# Shaping an antibody interface on maize nitrate reductase

An arginine stands out from a β-strand on the FAD-binding domain of maize nitrate reductase [NADH] 1, offering a charged tip and a long, partly nonpolar stem. It and its neighbours form the target site for the antibody Fv examined here. All structures and outcomes below are computed predictions, and none has been tested by experiment.

Target sequence: REKIHCRLVGKKELSRDVRLFRFSLPSPDQVLGLPIGKHIFVCASIEGKLCMRAYTPTSMVDEIGHFDLLVKVYFKNEHPKFPNGGLMTQYLDSLPVGSYIDVKGPLGHVEYT

Starting antibody: VH: QVQLQESGPGLVKPSETLSLTCTVSGFSVGDYFLHWVRQAPGKGLEWLGVIGLFGATNYNTPFTSRLTISVDTSKNQFSLKLSSVTAADTAVYYCARDDRSYFDHWGQGTLVTVSS VL: EIVLTQSPDFQSVTPKEKVTITCRASQSVDSYLHWYQQKPDQSPKLLIKHAKTLESGIPSRFSGSGSGTDFTLTINSLEAEDAATYYCQQNYKGHATFGQGTKLEIK

Folding the sequences together gives this model.
């Protein structure tokens, strides 16, 4: 399945550990086209290793040109059982606006219209 | 048609704050990433920083303590403030619009001289 | 920081000749590498976007190639008006950088 490059265009801090991230699609005329009950994969190289994590966008499926992720950041040393926290969520929180991420569609692919 | 125009004082004293405004037309400042770039006389292009669609900023590392980029949507403008200037900050300053990572439109540039 | 290194720094060229300029990135920038032309006392002008795509209004004698870390700008039949400084630029991870520039002069 083909990856698409999505650009971080905005980040809102909703609480100490919750973020709303907005990503632009490769074209302003695109829609994500995600079927109901499906998710996307966010792909990143973290500490030299390829990581993939599933996310369900919180934006409406017919929104044009972007999608939103609501993410709880799992910081290091906040829970004894998980001293390293969530690597992907920390990575996303660290991104400067304007950074690109790789996204794959719902076990299928992200649709273009 | 898309236009960007820098404005501000051409002469700034050392240790003071350099303040520039970019006035745009043909688009809204809220719809694009907007950048400041400078070029010292006879030198190459140096990226200073960017302001994003929701006001988030990212600054070139040497400037993080001195640089502020802000937007005024009511005037369709964005601005640069660079504090504690020295002669090394003498340059032509450009504003530029970023469309999908490339800078498709640039202002004409304005020379700012820091005289010691 | 992603460093862009251009080659050559300077080239004196004869009209109608083919010119190539290279840009090497210290890390992969995928296709997010762009080329600009700057004439004396002017602002930079976009020539090539996303490594290979010619900007509207730019003569077809300009072309770009490459991906990842190695990129090339080509001028297939140089004209006198092409005397300028050329810059590559990347903006892949929210932090833009420019190459040091390549100055072309007409012989």
């Amino acid at each position: 399945r083909e990856k698409i490059h999505c650009r971080l265009v905005g980040k809102k801090e909703l609480s100490r550990d919750v973020r709303l991230f907005r990503f632009s699609l490769p074209s302003p005329d695109q829609v994500l086209g995600l079927p109901i009950g499906k998710h996307i994969f966010v792909c990143a190289s973290i500490e030299g290793k390829l990581c993939m994590r599933a996310y369900t966008p919180t934006s409406m499926v017919d929104e044009i040109g972007h999608f939103d992720l609501l993410v709880k950041v799992y910081f290091k040393n906040e829970h004894p059982k998980f001293p390293n926290g969530g690597l992907m969520t920390q990575y996303l929180d660290s991104l400067p606006v304007g950074s690109y991420i790789d996204v794959k569609g719902p076990l299928g692919h992200v649709e273009y219209t | 048609q898309v236009q960007l125009q820098e404005s501000g004082p051409g002469l700034v004293k050392p240790s003071e704050t350099l303040s520039l405004t970019c006035t745009v037309s043909g688009f809204s400042v809220g719809d694009y990433f907007l950048h400041w770039v400078r070029q010292a006389p006879g030198k190459g292009l140096e990226w200073l920083g960017v302001i994003g669609l929701f006001g988030a900023t990212n600054y070139n590392t040497p400037f993080t303590s001195r640089l502020t980029i802000s937007v005024d949507t009511s005037k369709n403008q964005f601005s640069l403030k660079l504090s504690s200037v020295t002669a090394a900050d003498t340059a032509v300053y450009y504003c530029a619009r970023d469309d999908r990572s490339y800078f498709d439109h640039w202002g004409q540039g304005t020379l700012v001289t820091v005289s010691s | 920081e992603i460093v862009l290194t251009q080659s050559p720094d300077f080239q004196s060229v004869t009209p109608k000749e083919k010119v190539t300029i290279t840009c090497r990135a210290s890390q992969s920038v995928d296709s997010y590498l762009h080329w600009y032309q700057q004439k004396p006392d002017q602002s930079p002008k976009l020539l090539i976007k996303h490594a290979k795509t010619l900007e509207s209004g730019i003569p077809s004698r300009f072309s770009g190639s490459g991906s990842g870390t190695d990129f090339t700008l080509t001028i297939n039949s140089l004209e006198a008006e092409d005397a300028a400084t050329y810059y590559c630029q990347q903006n892949y991870k929210g932090h833009a950088t420019f190459g040091q520039g390549t100055k072309l002069e007409i012989k």

Antibody residues are marked HC (heavy chain) or LC (light chain), and unmarked residues belong to the target. Numbering runs sequentially along each chain, not by an antibody scheme.

In the starting model, HC Asp98 forms a salt bridge with that arginine, Arg7. HC Phe33 covers Arg7, Val9, Val97 and Gly98, while HC Phe54 lies against Val9, Gly10 and Arg22. HC Ser101, LC Tyr32 and LC Tyr92 gather around Tyr100. Each variant is compared with the parent, meaning the best design so far.

## The heavy-chain loops around Val9

Introducing HC L53F, HC S101I and LC D30L is predicted to leave binding intact. In CDR-H2, HC Phe53 makes a backbone hydrogen bond with Val9 and reaches Arg22, whereas the leucine only grazes Val9. However, HC Ile101 sits loosely by Tyr100, LC Tyr92 loses its backbone bond to that tyrosine, and LC Leu30 finds no lasting partner. Gains and losses may cancel, and the parent is kept.

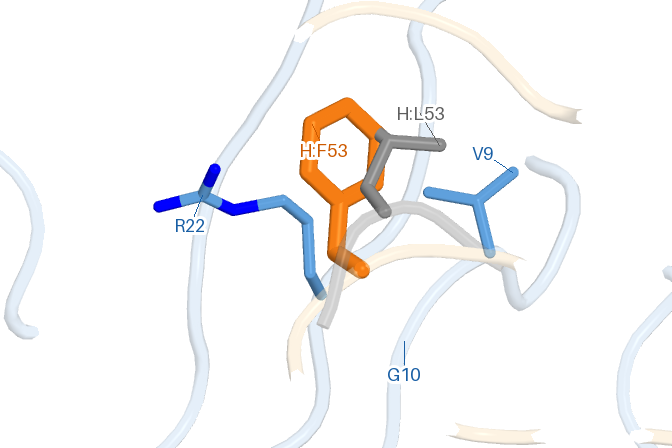
HC L53F near Val9, Gly10 and Arg22, with the old binder laid onto the new pose (old side chain gray, new one orange, target residues blue). These views use one predicted model apiece and draw its polar contacts as dashes; some don't hold up in repeat predictions, and the text doesn't count them.

If we introduce HC F54L, the model shows slightly tighter binding. The leucine keeps the ring's contacts with Gly10 and Arg22 but gives up Val9. A smaller hydrophobic group seems sufficient here, although the contacts do not explain the gain. This variant becomes the parent.

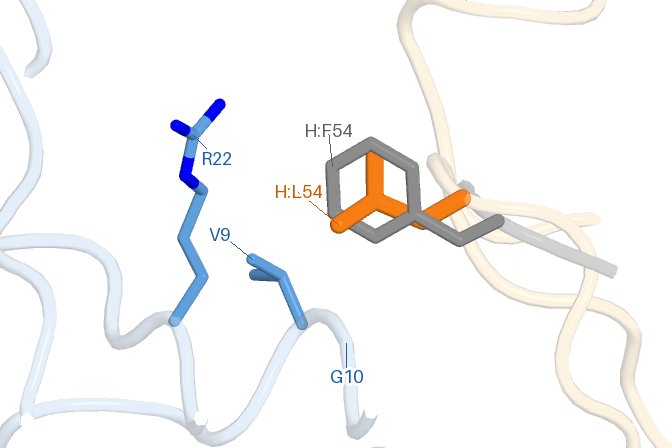
HC F54L beside Val9, Gly10 and Arg22.

The takeaway for HC F33L with HC S101T is that predicted binding improves. In CDR-H1, HC Leu33 retains only Val9 from the phenylalanine's broad footprint, while in CDR-H3, HC Thr101 touches Arg7 as well as Tyr100. HC Leu53 gains a backbone bond with Val9, and HC Leu54 reaches Lys11 and Lys12, although HC Ala56 leaves Val97 and light-chain contacts with His5 lapse. Removing the ring may let CDR-H2 settle along the strand, but neither replacement can be credited alone. Both are carried forward.

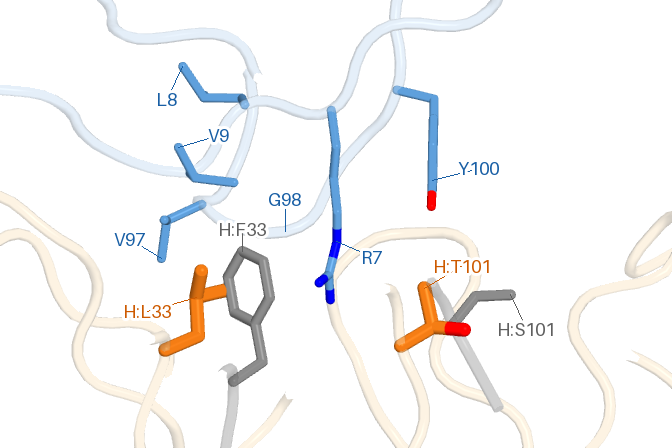
HC F33L and HC S101T with Arg7, Leu8, Val9, Val97, Gly98 and Tyr100.

When binding is examined for HC L53W, the computed result is a loss relative to the parent. The backbone bond with Val9 survives, but the indole lies over Gly10, Leu20 and Arg22 instead of against the valine. HC Leu54 loses Gly10 and Lys11, which suggests that the large ring displaces its neighbour. The leucine stays.

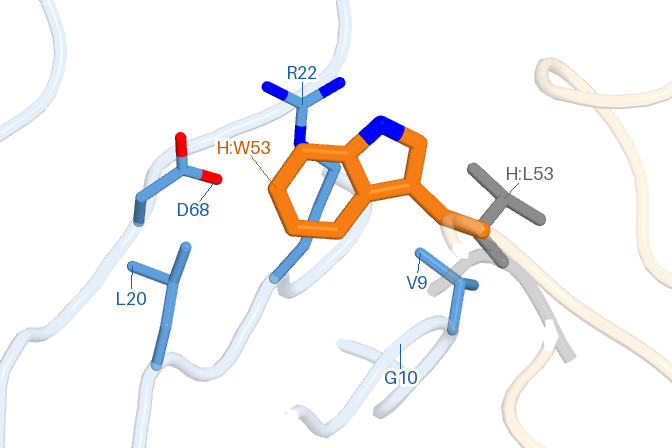
HC L53W among Val9, Gly10, Leu20, Arg22 and Asp68.

## Arg7 and Tyr100

Introducing HC S28N and HC T101N is expected to leave binding much as it is. HC residue 28 has no stable target contact in either form. HC Asn101 trades the threonine's packing against Arg7 and Tyr100 for a hydrogen bond to Tyr100. HC Arg100 picks up bonds to Ser24 and the Leu25 backbone, while the LC Lys93 backbone loses its bond to Ser99. The exchange appears even, and neither replacement is kept.

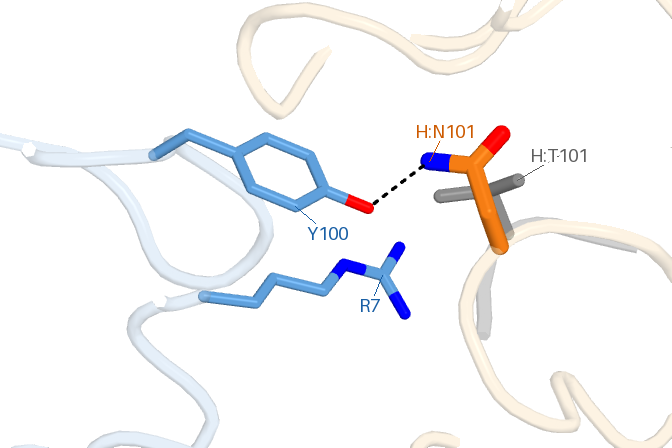
HC T101N next to Arg7 and Tyr100.

If we introduce LC D30G, LC N91E and LC G94L, we see far looser binding in the model. In CDR-L3, LC Glu91 turns a glancing contact with Arg7 into a salt bridge. Yet LC Leu94 loses the glycine's light touch on Val97, Gly98 and Ser99, LC Tyr32 leaves Tyr100, and LC Lys93 releases Ser99. LC residue 30 remains out of contact. A second carboxylate near Arg7, or a leucine where the loop had a flexible glycine, could disturb the fit, but the causes are not separated. The parent is retained.

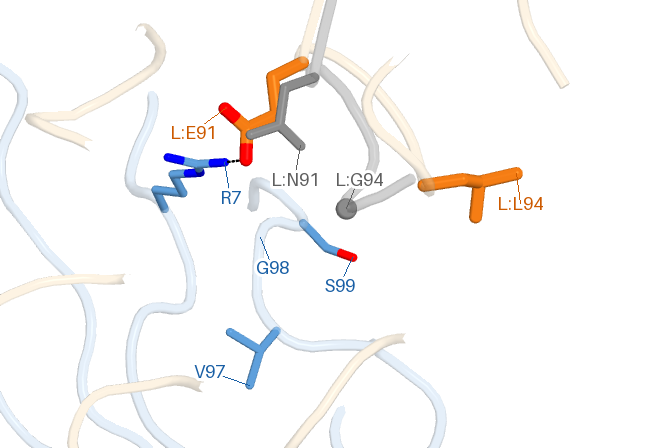
LC N91E and LC G94L facing Arg7, Val97, Gly98 and Ser99.

## CDR-H2 and the strand from Val9 to Lys12

For HC L53T, the takeaway is that modelled binding holds steady. Threonine preserves the leucine's packing and backbone bond with Val9, and its hydroxyl adds a bond to the same residue's backbone. Elsewhere, the bond from LC Lys93 to Ser99 is lost. A hydroxyl must shed water to bond at an interface, which may limit its net benefit. The parent is unchanged.

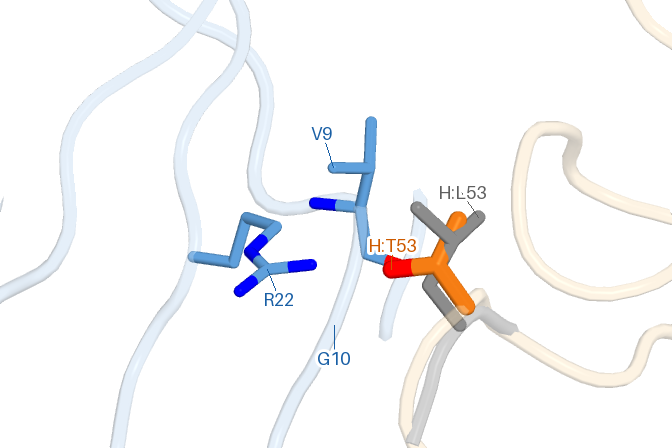
HC L53T beside Val9, Gly10 and Arg22.

Examining HC G52A gives predicted parity with the parent. Glycine only brushes Val9 and Val97, whereas the alanine's methyl group rests against Val97. The bond from LC Lys93 to Ser99 again disappears. There seems to be room for a methyl group but little reward for it alone, and the variant is set aside.

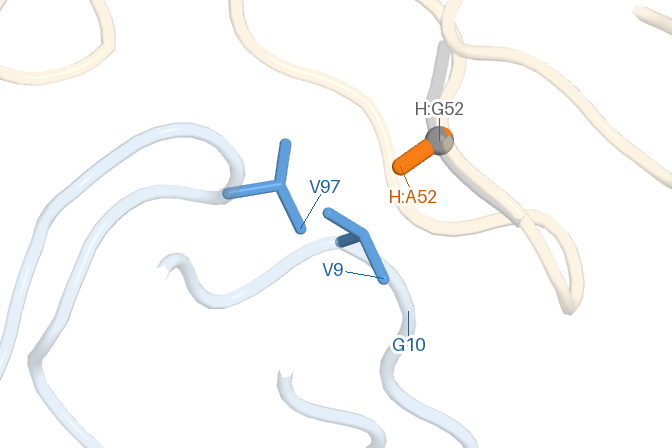
HC G52A near Val9, Gly10 and Val97.

Introducing HC L53Q and HC T101N should, by computation, leave binding intact. Glutamine meets Val9 as leucine does, through both backbone and side chain. HC Asn101 again exchanges packing for a hydrogen bond to Tyr100, and HC Arg100 reaches Leu25 and Ser27. Both amides appear to be tolerated, but the parent stays.

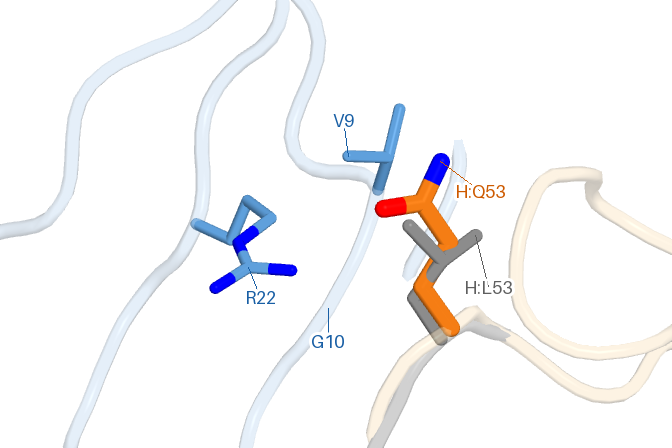
HC L53Q with Val9, Gly10 and Arg22.

If we introduce HC G52A, HC L53Q and HC L54F together, the prediction is slightly tighter binding. HC Ala52 meets Val97. HC Gln53 now makes backbone bonds with Lys11 as well as Val9, and its side chain hydrogen-bonds to Arg22. HC Phe54 keeps the leucine's contacts with Gly10, Lys11, Lys12 and Leu20 and adds Arg22.

Since leucine is slightly preferred at HC position 54 in the starting background, these adjacent residues probably influence one another's fit. All three pass into the new parent.

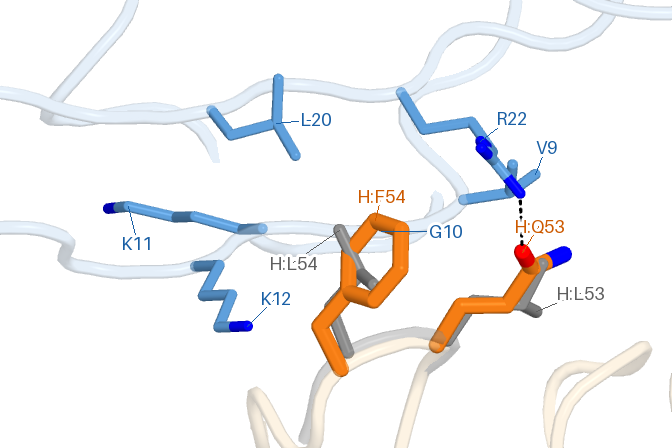
HC L54F and HC L53Q against Val9, Gly10, Lys11, Lys12, Leu20 and Arg22.

## The Arg22 and Tyr100 flanks

The takeaway for HC Q53W, HC T101D and LC Y32W is that predicted binding deteriorates. HC Trp53 touches Val9, Arg22 and His66 but forfeits the glutamine's bonds to Arg22 and the Lys11 backbone. HC Asp101 swaps packing against Arg7 and Tyr100 for a salt bridge with Arg7, while LC Trp32 meets Tyr100 as the tyrosine does. The earlier single replacement makes HC Trp53 a plausible cause, though the others may contribute. None is adopted.

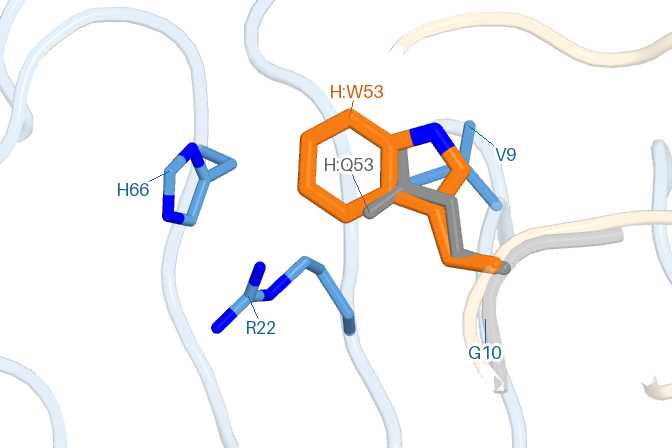
HC Q53W near Val9, Gly10, Arg22 and His66.

When HC Q53Y, HC T101V and LC K93Y are examined, the result is a modelled loss of binding. HC Tyr53 rests on Val9 and Arg22, again without the bonds to Lys11 and Arg22. HC Val101, although shaped like threonine, only skims Arg7 and Tyr100, and LC Tyr93 loses the backbone bond to Ser99. Any of these changes could be responsible, and the parent stands.

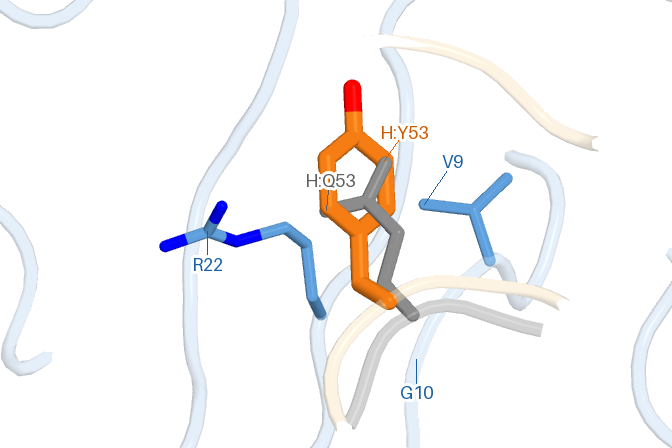
HC Q53Y beside Val9, Gly10 and Arg22.

## The surfaces at Leu20 and Val97

Introducing HC F54L and HC T101N is predicted to preserve binding. The leucine lets go of Arg22 but still covers Gly10, Lys11, Lys12 and Leu20, and HC Asn101 once more substitutes a hydrogen bond to Tyr100 for packing. Either hydrophobic residue appears able to cover the patch around Leu20. The parent is kept.

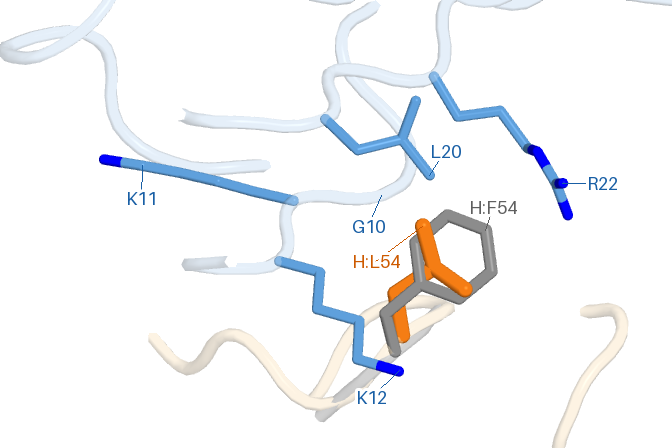
HC F54L over Gly10, Lys11, Lys12, Leu20 and Arg22.

If we introduce HC F54S, computed binding becomes far looser. Serine touches Gly10 and hydrogen-bonds to the Lys11 backbone, but the ring's packing against Lys11, Lys12, Leu20 and Arg22 is gone. HC Gln53 also loses its packing and backbone bond with Val9. Lysine and arginine stems offer considerable nonpolar surface, and covering it probably anchors the whole loop. Phenylalanine is retained.

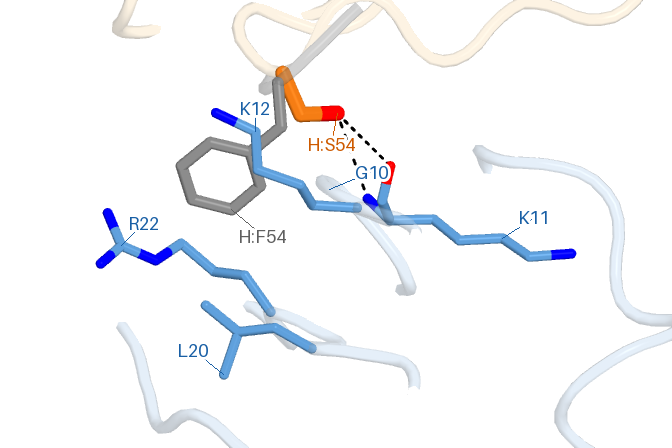
HC F54S over Gly10, Lys11, Lys12, Leu20 and Arg22.

For HC A52M, the takeaway is that predicted binding deteriorates sharply. Where alanine meets only Val97, methionine also touches Leu8, Val9, Gly10 and Lys11. Meanwhile HC Gln53 loses its bond to Arg22, HC Ala56 leaves Lys11, and HC Thr101 leaves Arg7. The long side chain may act as a wedge, making its own contacts at the expense of the surrounding fit. Alanine stays.

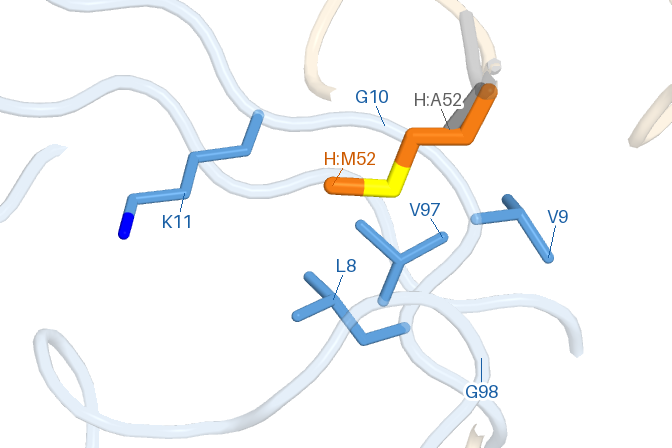
HC A52M among Leu8, Val9, Gly10, Lys11, Val97 and Gly98.

## The interface as a whole

The best design overall is the parent produced by HC G52A, HC L53Q and HC L54F. It differs from the start by HC F33L, HC G52A, HC L53Q and HC S101T, with the light chain unchanged. Its predicted binding is far better than that of the start, and its interface is modelled with confidence.

Final antibody: VH: QVQLQESGPGLVKPSETLSLTCTVSGFSVGDYLLHWVRQAPGKGLEWLGVIAQFGATNYNTPFTSRLTISVDTSKNQFSLKLSSVTAADTAVYYCARDDRTYFDHWGQGTLVTVSS VL: EIVLTQSPDFQSVTPKEKVTITCRASQSVDSYLHWYQQKPDQSPKLLIKHAKTLESGIPSRFSGSGSGTDFTLTINSLEAEDAATYYCQQNYKGHATFGQGTKLEIK

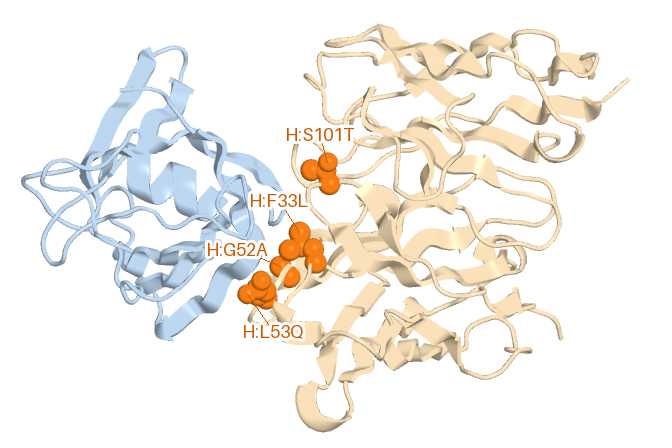
The whole final complex, with the target pale blue, the antibody pale orange and the side chains that differ from the start as orange spheres.

The predictions favor a CDR-H2 that lies along the strand from Val9 to Lys12 and bonds to its backbone. HC position 52 should be small, either glycine or alanine. HC position 53 accepts leucine, threonine or glutamine, the last of which can hydrogen-bond to Arg22. HC position 54 needs a substantial hydrophobic side chain, such as phenylalanine or leucine.

Around Arg7, the favored arrangement combines HC Leu33 on Val9 with HC Thr101 spanning Arg7 and Tyr100, and asparagine is tolerated in place of the threonine. HC Asp98, which is never varied, supplies the salt bridge. The light chain contributes the ring of LC Tyr32 against Tyr100 and the LC Lys93 backbone bond to Ser99.

The clearest things to avoid are methionine at HC position 52, tryptophan at HC position 53 and serine at HC position 54. Tyrosine at HC position 53 and extra acidic residues facing Arg7 are also suspect, although they appear only alongside other replacements. On this surface, the predictions favor side chains that fit without disturbing their neighbours.